Researcher: The starting design is an 87-residue minibinder against the probable histone chaperone ASF1A from Streptophyta.

Target: MSAIKITNVAVLHNPAPFVSPFQFEISYECLNSLKDDLEWKLIYVGSAEDETYDQLLESVLVGPVNVGNYRFVFQADPPDPSKIQEEDIIGVTVLLLTCSYMGQEFLRVGYYVNNDYEDEQLKEEPPTKVLIDKVQRNILSDKPRVTKFPIDFHPEEEQTAATAAPPEQSDEQQPNVNGEAQVLPDQSVEPKPEES

Starting design: RNLRAEYGEANDETADMLQVAFRNGTASEQEQVLEVLAYWIRNATTDEQKRAAAALLKFVRFALRLGFEEFSPRVKELYAQVLALVQ

In silico complex, binder last:
Amino acid sequence: MSAIKITNVAVLHNPAPFVSPFQFEISYECLNSLKDDLEWKLIYVGSAEDETYDQLLESVLVGPVNVGNYRFVFQADPPDPSKIQEEDIIGVTVLLLTCSYMGQEFLRVGYYVNNDYEDEQLKEEPPTKVLIDKVQRNILSDKPRVTKFPIDFHPEEEQTAATAAPPEQSDEQQPNVNGEAQVLPDQSVEPKPEES
Amino acid sequence: RNLRAEYGEANDETADMLQVAFRNGTASEQEQVLEVLAYWIRNATTDEQKRAAAALLKFVRFALRLGFEEFSPRVKELYAQVLALVQ
């Protein structure tokens, strides 16, 4: 059903300081050529209750997308801690890695993230103002949550034949998000920063 | 199967254990965690009990951001009931 199948997502340099960049090595297979680029985004969820605290850390365009296997490194800066409520910096939160095509999100990979001090005294007696340079970030990359959303990858062709789609498709298996990067016929791609 | 019987009292240790159960568990275990959370919210009286309920709720709110569509309809229904309890 989907033109894109994620074959692996590896979280690199994890755990790491909170203030360090994120790095993901993303591998995917294109099953049908696409006319537009894929848009990859990384979103840090800054508040459990208020989506206005979501921080878009990076957005890149990857393309053109022809049939084949692709791999690239997606790097993003850490979230701005001044935009997170103090009580929400330490503890568990969420990181969302998403892929969209023509403005339609079709893939979401969610990670739990645990932020805490490594220093035992700071853990026991945390200061009221978080010492951000002493916070360690641990992405729980062994159990990502993968959600797929059906979208129309070929909207112009939808009008030509009302061939009834099969009523059901077999479940797509979750991508391997904890695997090491594996060698596929490799077409390393340079991500394009999205400009608005 | 019977998290309510084991985790009827709200405290920090139990909240941590229920977070793990929600994160790693089956749909049935996730339903039970939400039922326990609702019970905690209705019955918490001490500061420790209220903090434990708040911590578990905060975790569940984050978990639903990961992939709301992947949770069972019953989990989604129980979550809505929990939210109704806290306004």
């Amino acid at each position: 059903m989907s033109a894109i199948k994620i074959t692996n997502v590896a979280v690199l340099h994890n755990p790491a300081p909170f203030v360090s960049p994120f790095q993901f090595e993303i591998s995917y297979e294109c099953l049908n050529s696409l006319k537009d680029d894929l848009e990859w985004k990384l979103i840090y969820v800054g508040s459990a209750e208020d989506e206005t605290y979501d921080q878009l850390l990076e957005s890149v365009l990857v393309g053109p997308v022809n049939v084949g296997n692709y791999r690239f490194v997606f790097q993003a800066d850490p979230p701005d801690p001044s935009k997170i409520q103090e009580e929400d910096i330490i503890g568990v939160t969420v990181l969302l890695l998403t892929c969209s095509y023509m403005g339609q999100e079709f893939l979401r990979v969610g990670y739990y993230v645990n932020n805490d001090y490594e220093d035992e005294q700071l853990k026991e007696e945390p200061p009221t103002k978080v010492l951000i340079d002493k916070v360690q970030r641990n992405i729980l990359s062994d159990k990502p949550r993968v959600t797929k959303f059906p979208i129309d990858f070929h909207p112009e062709e939808e009008q030509t034949a009302a061939t009834a789609a099969p009523p059901e498709q077999s479940d797509e298996q979750q991508p391997n998000v904890n695997g090491e990067a594996q060698v596929l016929p490799d077409q390393s791609v340079e991500p394009k920063p999205e400009e608005s | 199967r019977n998290l309510r019987a084991e985790y009827g009292e709200a405290n920090d240790e139990t909240a941590d254990m229920l977070q793990v159960a929600f994160r790693n568990g089956t749909a049935s275990e996730q339903e039970q965690v939400l039922e326990v959370l609702a019970y905690w919210i209705r019955n918490a009286t001490t500061d420790e009990q209220k903090r434990a309920a708040a911590a578990l709720l905060k975790f569940v709110r984050f978990a639903l951001r990961l992939g709301f569509e992947e949770f069972s309809p019953r989990v989604k229904e129980l979550y809505a009931q929990v939210l109704a309890l806290v306004q």

How does it sit?

Modeller: Every structure here is predicted, and every binding outcome is inferred from those models rather than measured. The binder's helix 3 lays F59, F62, A63 and L66 across a largely hydrophobic patch that includes target V92, V94 and Y112. At its edges, binder K58 and R65 form salt bridges with target D88 and D54, respectively. Helix 1 contributes R23 and N24, and a binder loop adds E69 and E70.

Researcher: Binder R65 also touches target V45 and E51, while L66 rests against target V94, G110, Y111, Y112 and R145. What do R65L and L66F do together?

Modeller: Predicted affinity decreases sharply, and the mutant cannot be placed confidently. Losing the salt bridge or crowding the patch could each be responsible.

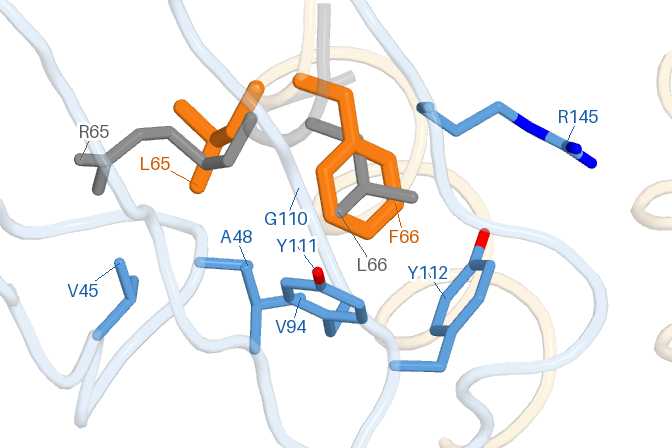
R65L and L66F near target V45, V94 and Y112, with old side chains gray, new ones orange and target residues blue. Each close-up shows one of several predicted models, with close polar atoms joined by dashes; some don't hold up in repeat predictions, and the text doesn't count them.

Researcher: What about R65W with E70H, which replaces a glutamate touching target T147?

Modeller: The pair is predicted to weaken binding. The binder shifts, its tryptophan meeting target V45 and A48 and its histidine hydrogen-bonding to target R145. The lost bridge to target D54 may matter, though neither mutation is isolated.

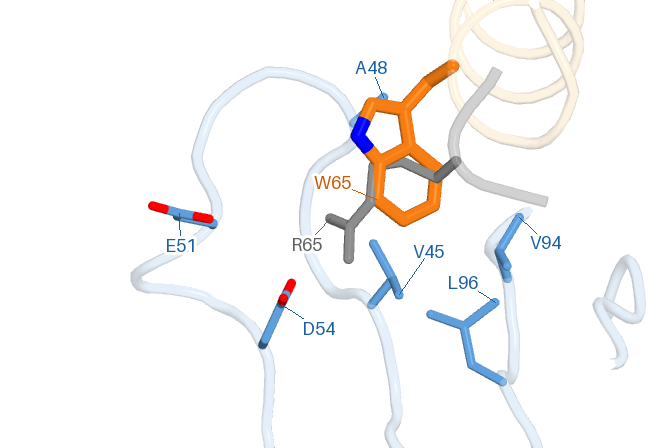
R65W near target V45, A48 and D54.

Researcher: Binder F62 covers target V45, S47, A48, V92, T93 and V94. How does F62L fare?

Modeller: It is predicted to be helpful, and this mutant becomes the running best. Leucine keeps target A48 and V92 through V94, while binder R65 gains a salt bridge to target E51. The smaller hydrophobic side chain may let the helix settle more comfortably.

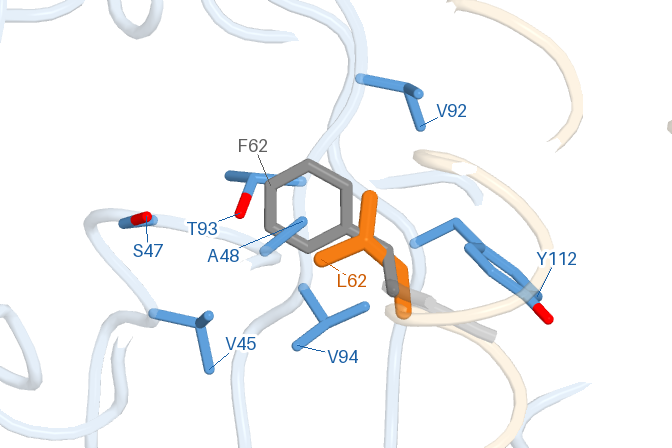
F62L near target A48, V92, T93 and V94.

Researcher: With binder R65 now bridging target E51 and D54, what does R65H do?

Modeller: It is predicted to be very harmful. No reliable placement emerges, plausibly because histidine, shorter and mostly neutral, cannot replace those salt bridges.

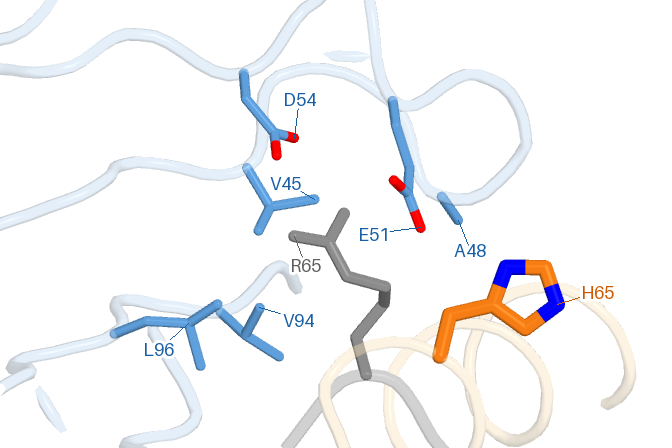
R65H, laid onto the earlier design's pose, near target E51 and D54.

Researcher: In the binder's loop, E69 leans on target F149. And E69P?

Modeller: Predicted affinity decreases. Proline finds no consistent partner on the target, and its rigid ring may also constrain the loop.

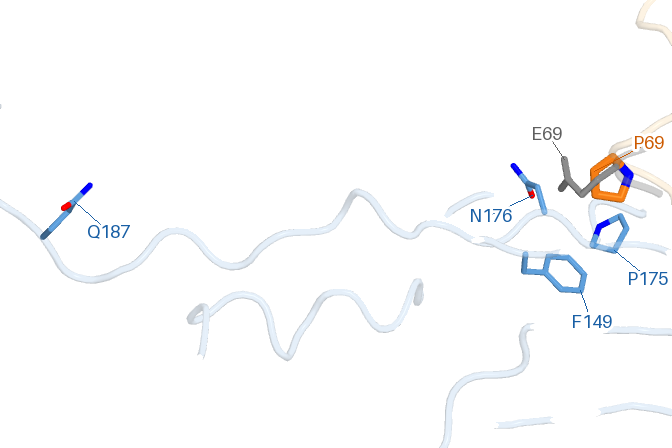
E69P near target F149.

Researcher: Binder L62 sits against target A48, V92, T93 and V94. What happens with L62Q?

Modeller: That is predicted to weaken binding greatly. Glutamine still touches target A48 and hydrogen-bonds to T93, but leaves both valines. A polar contact apparently cannot repay the lost hydrophobic packing.

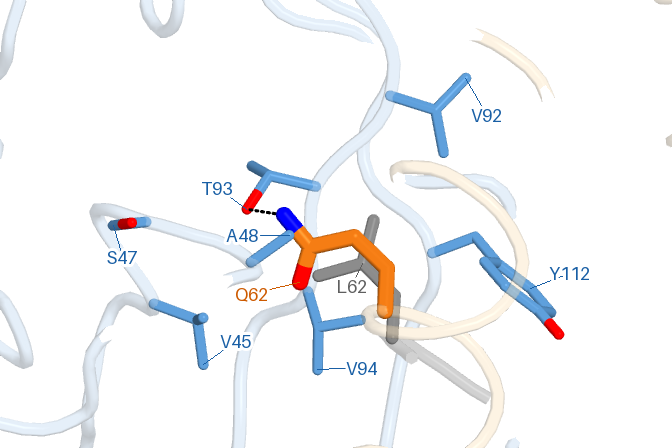
L62Q near target V92, T93 and V94.

Researcher: Binder A63 only grazes target Y112, and binder E70 touches target T147. How about A63L with E70M?

Modeller: Predicted affinity decreases steeply. Leucine reaches target Y112 and R145, and methionine meets target T147, P167 and Q169. These added contacts do not explain the drop.

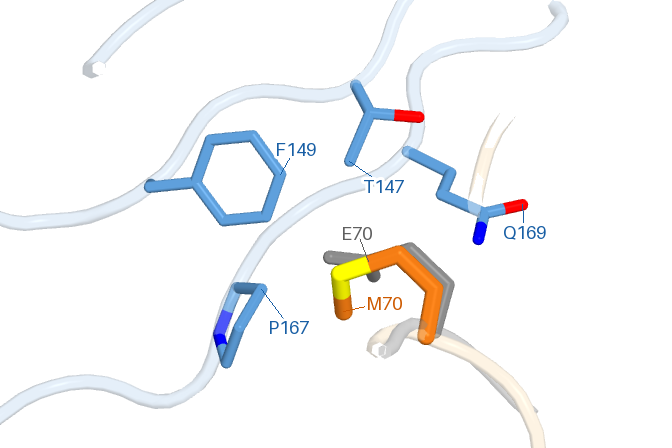
E70M near target T147, P167 and Q169, with the old binder laid onto the new pose.

Researcher: And E70L alone, at that same contact with target T147?

Modeller: It is predicted to strengthen binding and joins F62L in the running best. Leucine lies against target R145 and V146 instead, while binder E69 leaves target F149. A nonpolar side chain may suit the valine and the arginine's hydrocarbon stem.

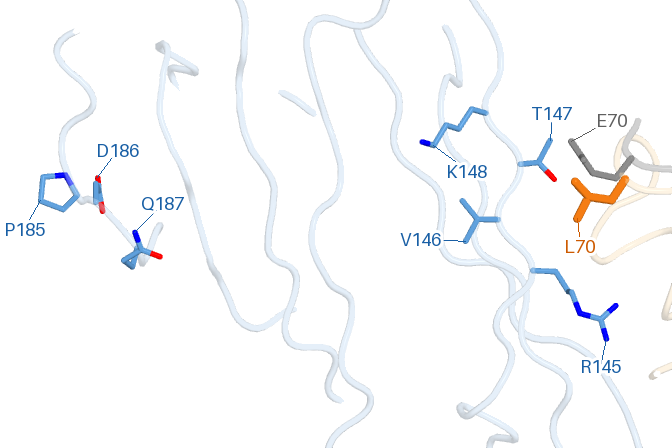
E70L near target R145, V146 and T147.

Researcher: Binder R61 touches target A48 and E49, and binder R65 still pairs with target E51 and D54. What follows from R61A with R65L?

Modeller: Together they are predicted to be very harmful. The binder shifts, with alanine keeping only target A48 and leucine touching target V45 and A48. Removing positive charges beside an acidic patch is the likely cost.

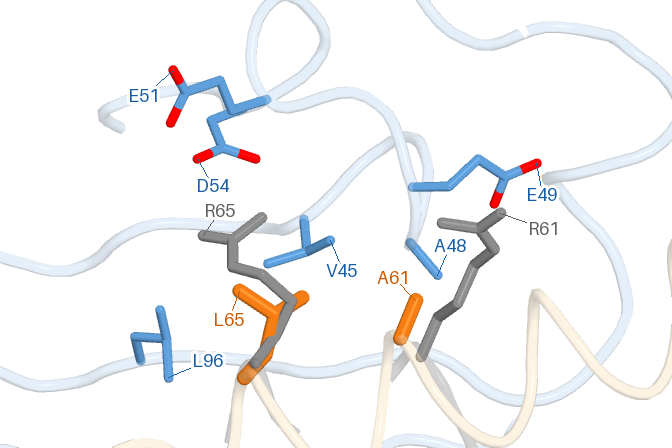
R61A and R65L near target A48, E49, E51 and D54.

Researcher: Binder F59 rests on target V92 and Y112. What if F59L comes with R61Q?

Modeller: Binding is predicted to weaken. Glutamine retains target A48 and E49, but leucine hardly reaches target V92 and Y112. Either the missing ring or the missing charge could account for it.

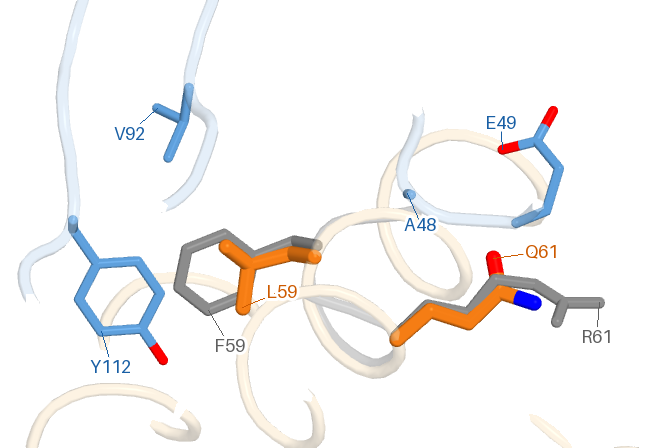
F59L and R61Q near target A48, E49, V92 and Y112.

Researcher: Binder N24 now just brushes target K143 and R145, while binder L66 spans target V94, G110 through Y112, and R145. What of N24D with L66A?

Modeller: Predicted affinity increases, so both enter the running best. Aspartate forms salt bridges with target K143 and R145, and alanine keeps target V94 and R145. The charge pairing may outweigh the reduced packing, or the smaller residue may itself fit well; their effects are not separated.

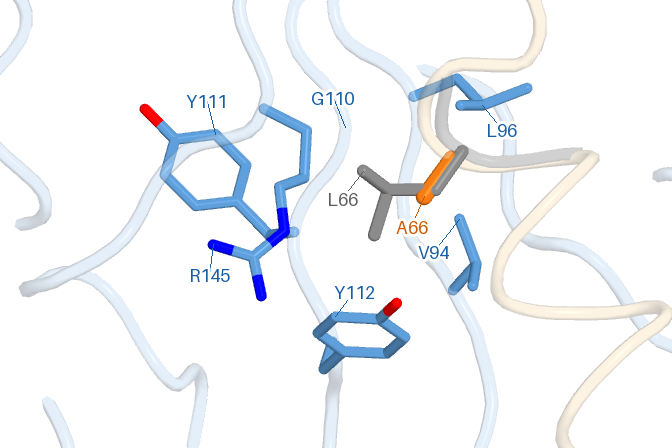
L66A near target V94, Y112 and R145.

Researcher: Here binder R65 bridges target E51 and D54 but lies near the positive target R108. How does R65H fare in this background?

Modeller: It is predicted to be harmful. Histidine touches only target V45, suggesting that the salt bridges are worth more than any relief from repulsion.

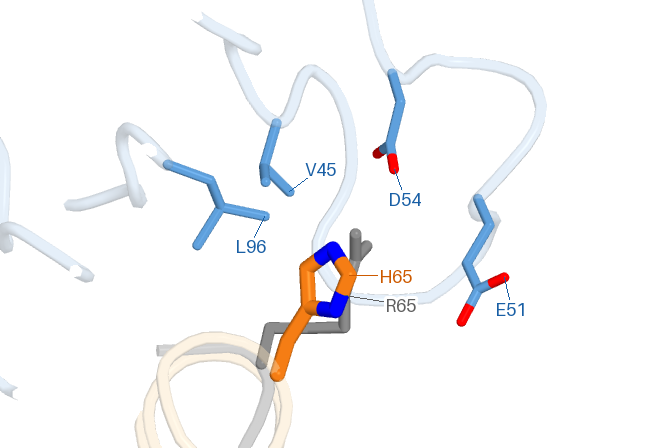
R65H near target V45, E51 and D54.

Researcher: Binder A66 contacts target V94 and R145. What does A66E do?

Modeller: There is a large decrease in predicted affinity. Yet glutamate bridges to target R145 and hydrogen-bonds to target Y112 and the Y111 backbone. Stripping water from a charge beside target V94 probably costs more than those bonds return.

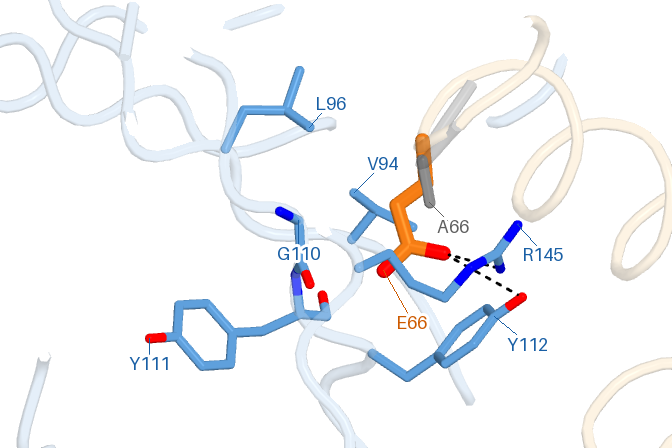
A66E near target V94, Y111, Y112 and R145, with the old binder laid onto the new pose.

Researcher: And A66V, replacing the same alanine?

Modeller: It is predicted to be harmless, with no clear gain, so the running best keeps alanine. Valine adds contacts with target G110 and Y112, which suggests room for a small nonpolar group but little reward for filling it.

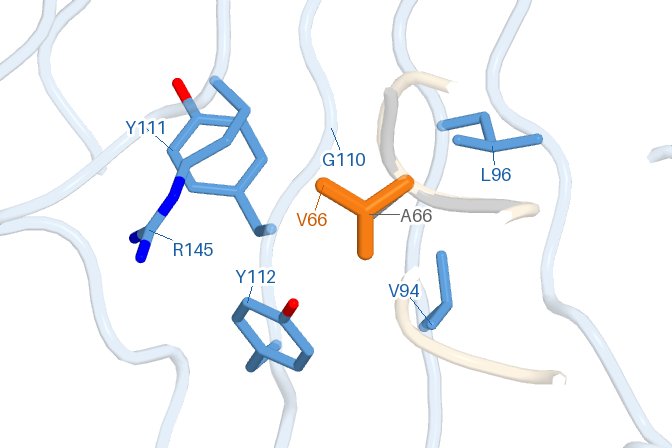
A66V near target V94, G110 and Y112.

Researcher: Binder A63 now rests against target Y112. What about A63Y?

Modeller: This mutation is predicted to weaken binding. Tyrosine contacts target Y112 and adds a backbone hydrogen bond, but binder F59 loses target Y112 and binder L62 loses target V92. Its bulk seems to unseat its neighbours.

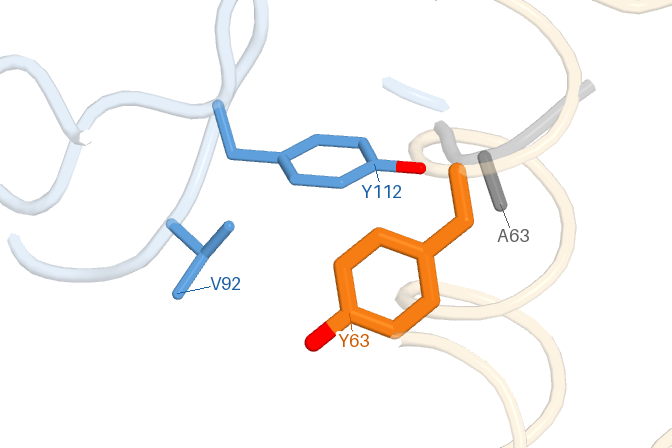
A63Y near target V92 and Y112.

Researcher: What does R65P do at the arginine paired with target E51 and D54?

Modeller: It is predicted to be severely harmful. Proline touches only target L96, and binder R61 and A63 lose target A48 and Y112, respectively. Besides removing the salt bridges, proline probably distorts helix 3.

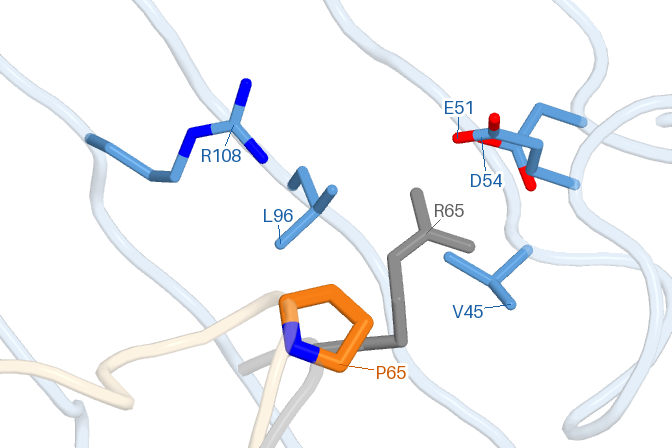
R65P near target E51, D54 and L96.

Researcher: Which design is best overall?

Modeller: The mutant carrying N24D, F62L, L66A and E70L. Its predicted affinity is far above the starting design's, and its interface is modelled confidently.

Final design: RNLRAEYGEANDETADMLQVAFRDGTASEQEQVLEVLAYWIRNATTDEQKRAAAALLKFVRLALRAGFELFSPRVKELYAQVLALVQ

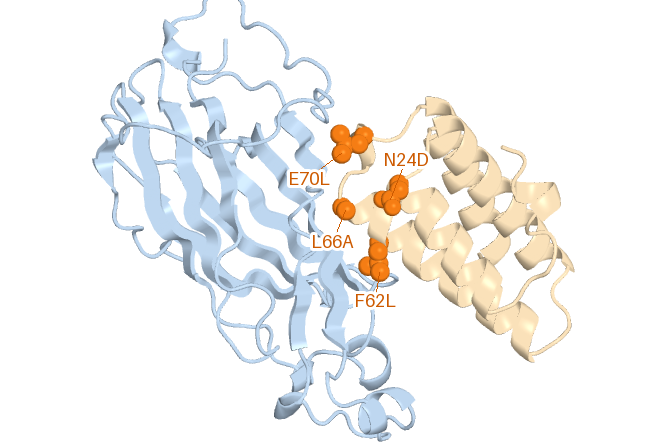
The final complex, with the target pale blue, the binder pale orange and the side chains that differ from the start as orange spheres.

Researcher: So what does this target want from a binder?

Modeller: The predictions favor a compact hydrophobic centre with complementary charges around it. On the binder's helix 3, that means leucine at 62 against target V92 through V94, alanine at 63 beside target Y112, and alanine or valine at 66. Binder F59 and R61 seem worth keeping, though they change only in paired mutants.

At the edges, the predictions favor binder R65 facing target E51 and D54, since every mutant replacing it fares worse. They also favor binder L70 against target R145 and V146 and, at least alongside A66, binder D24 facing target K143 and R145.

In the binder, they disfavor glutamine at 62, glutamate at 66, bulk at 63, and proline at 65 or 69. Extra hydrogen bonds in the hydrophobic centre do not by themselves raise predicted affinity.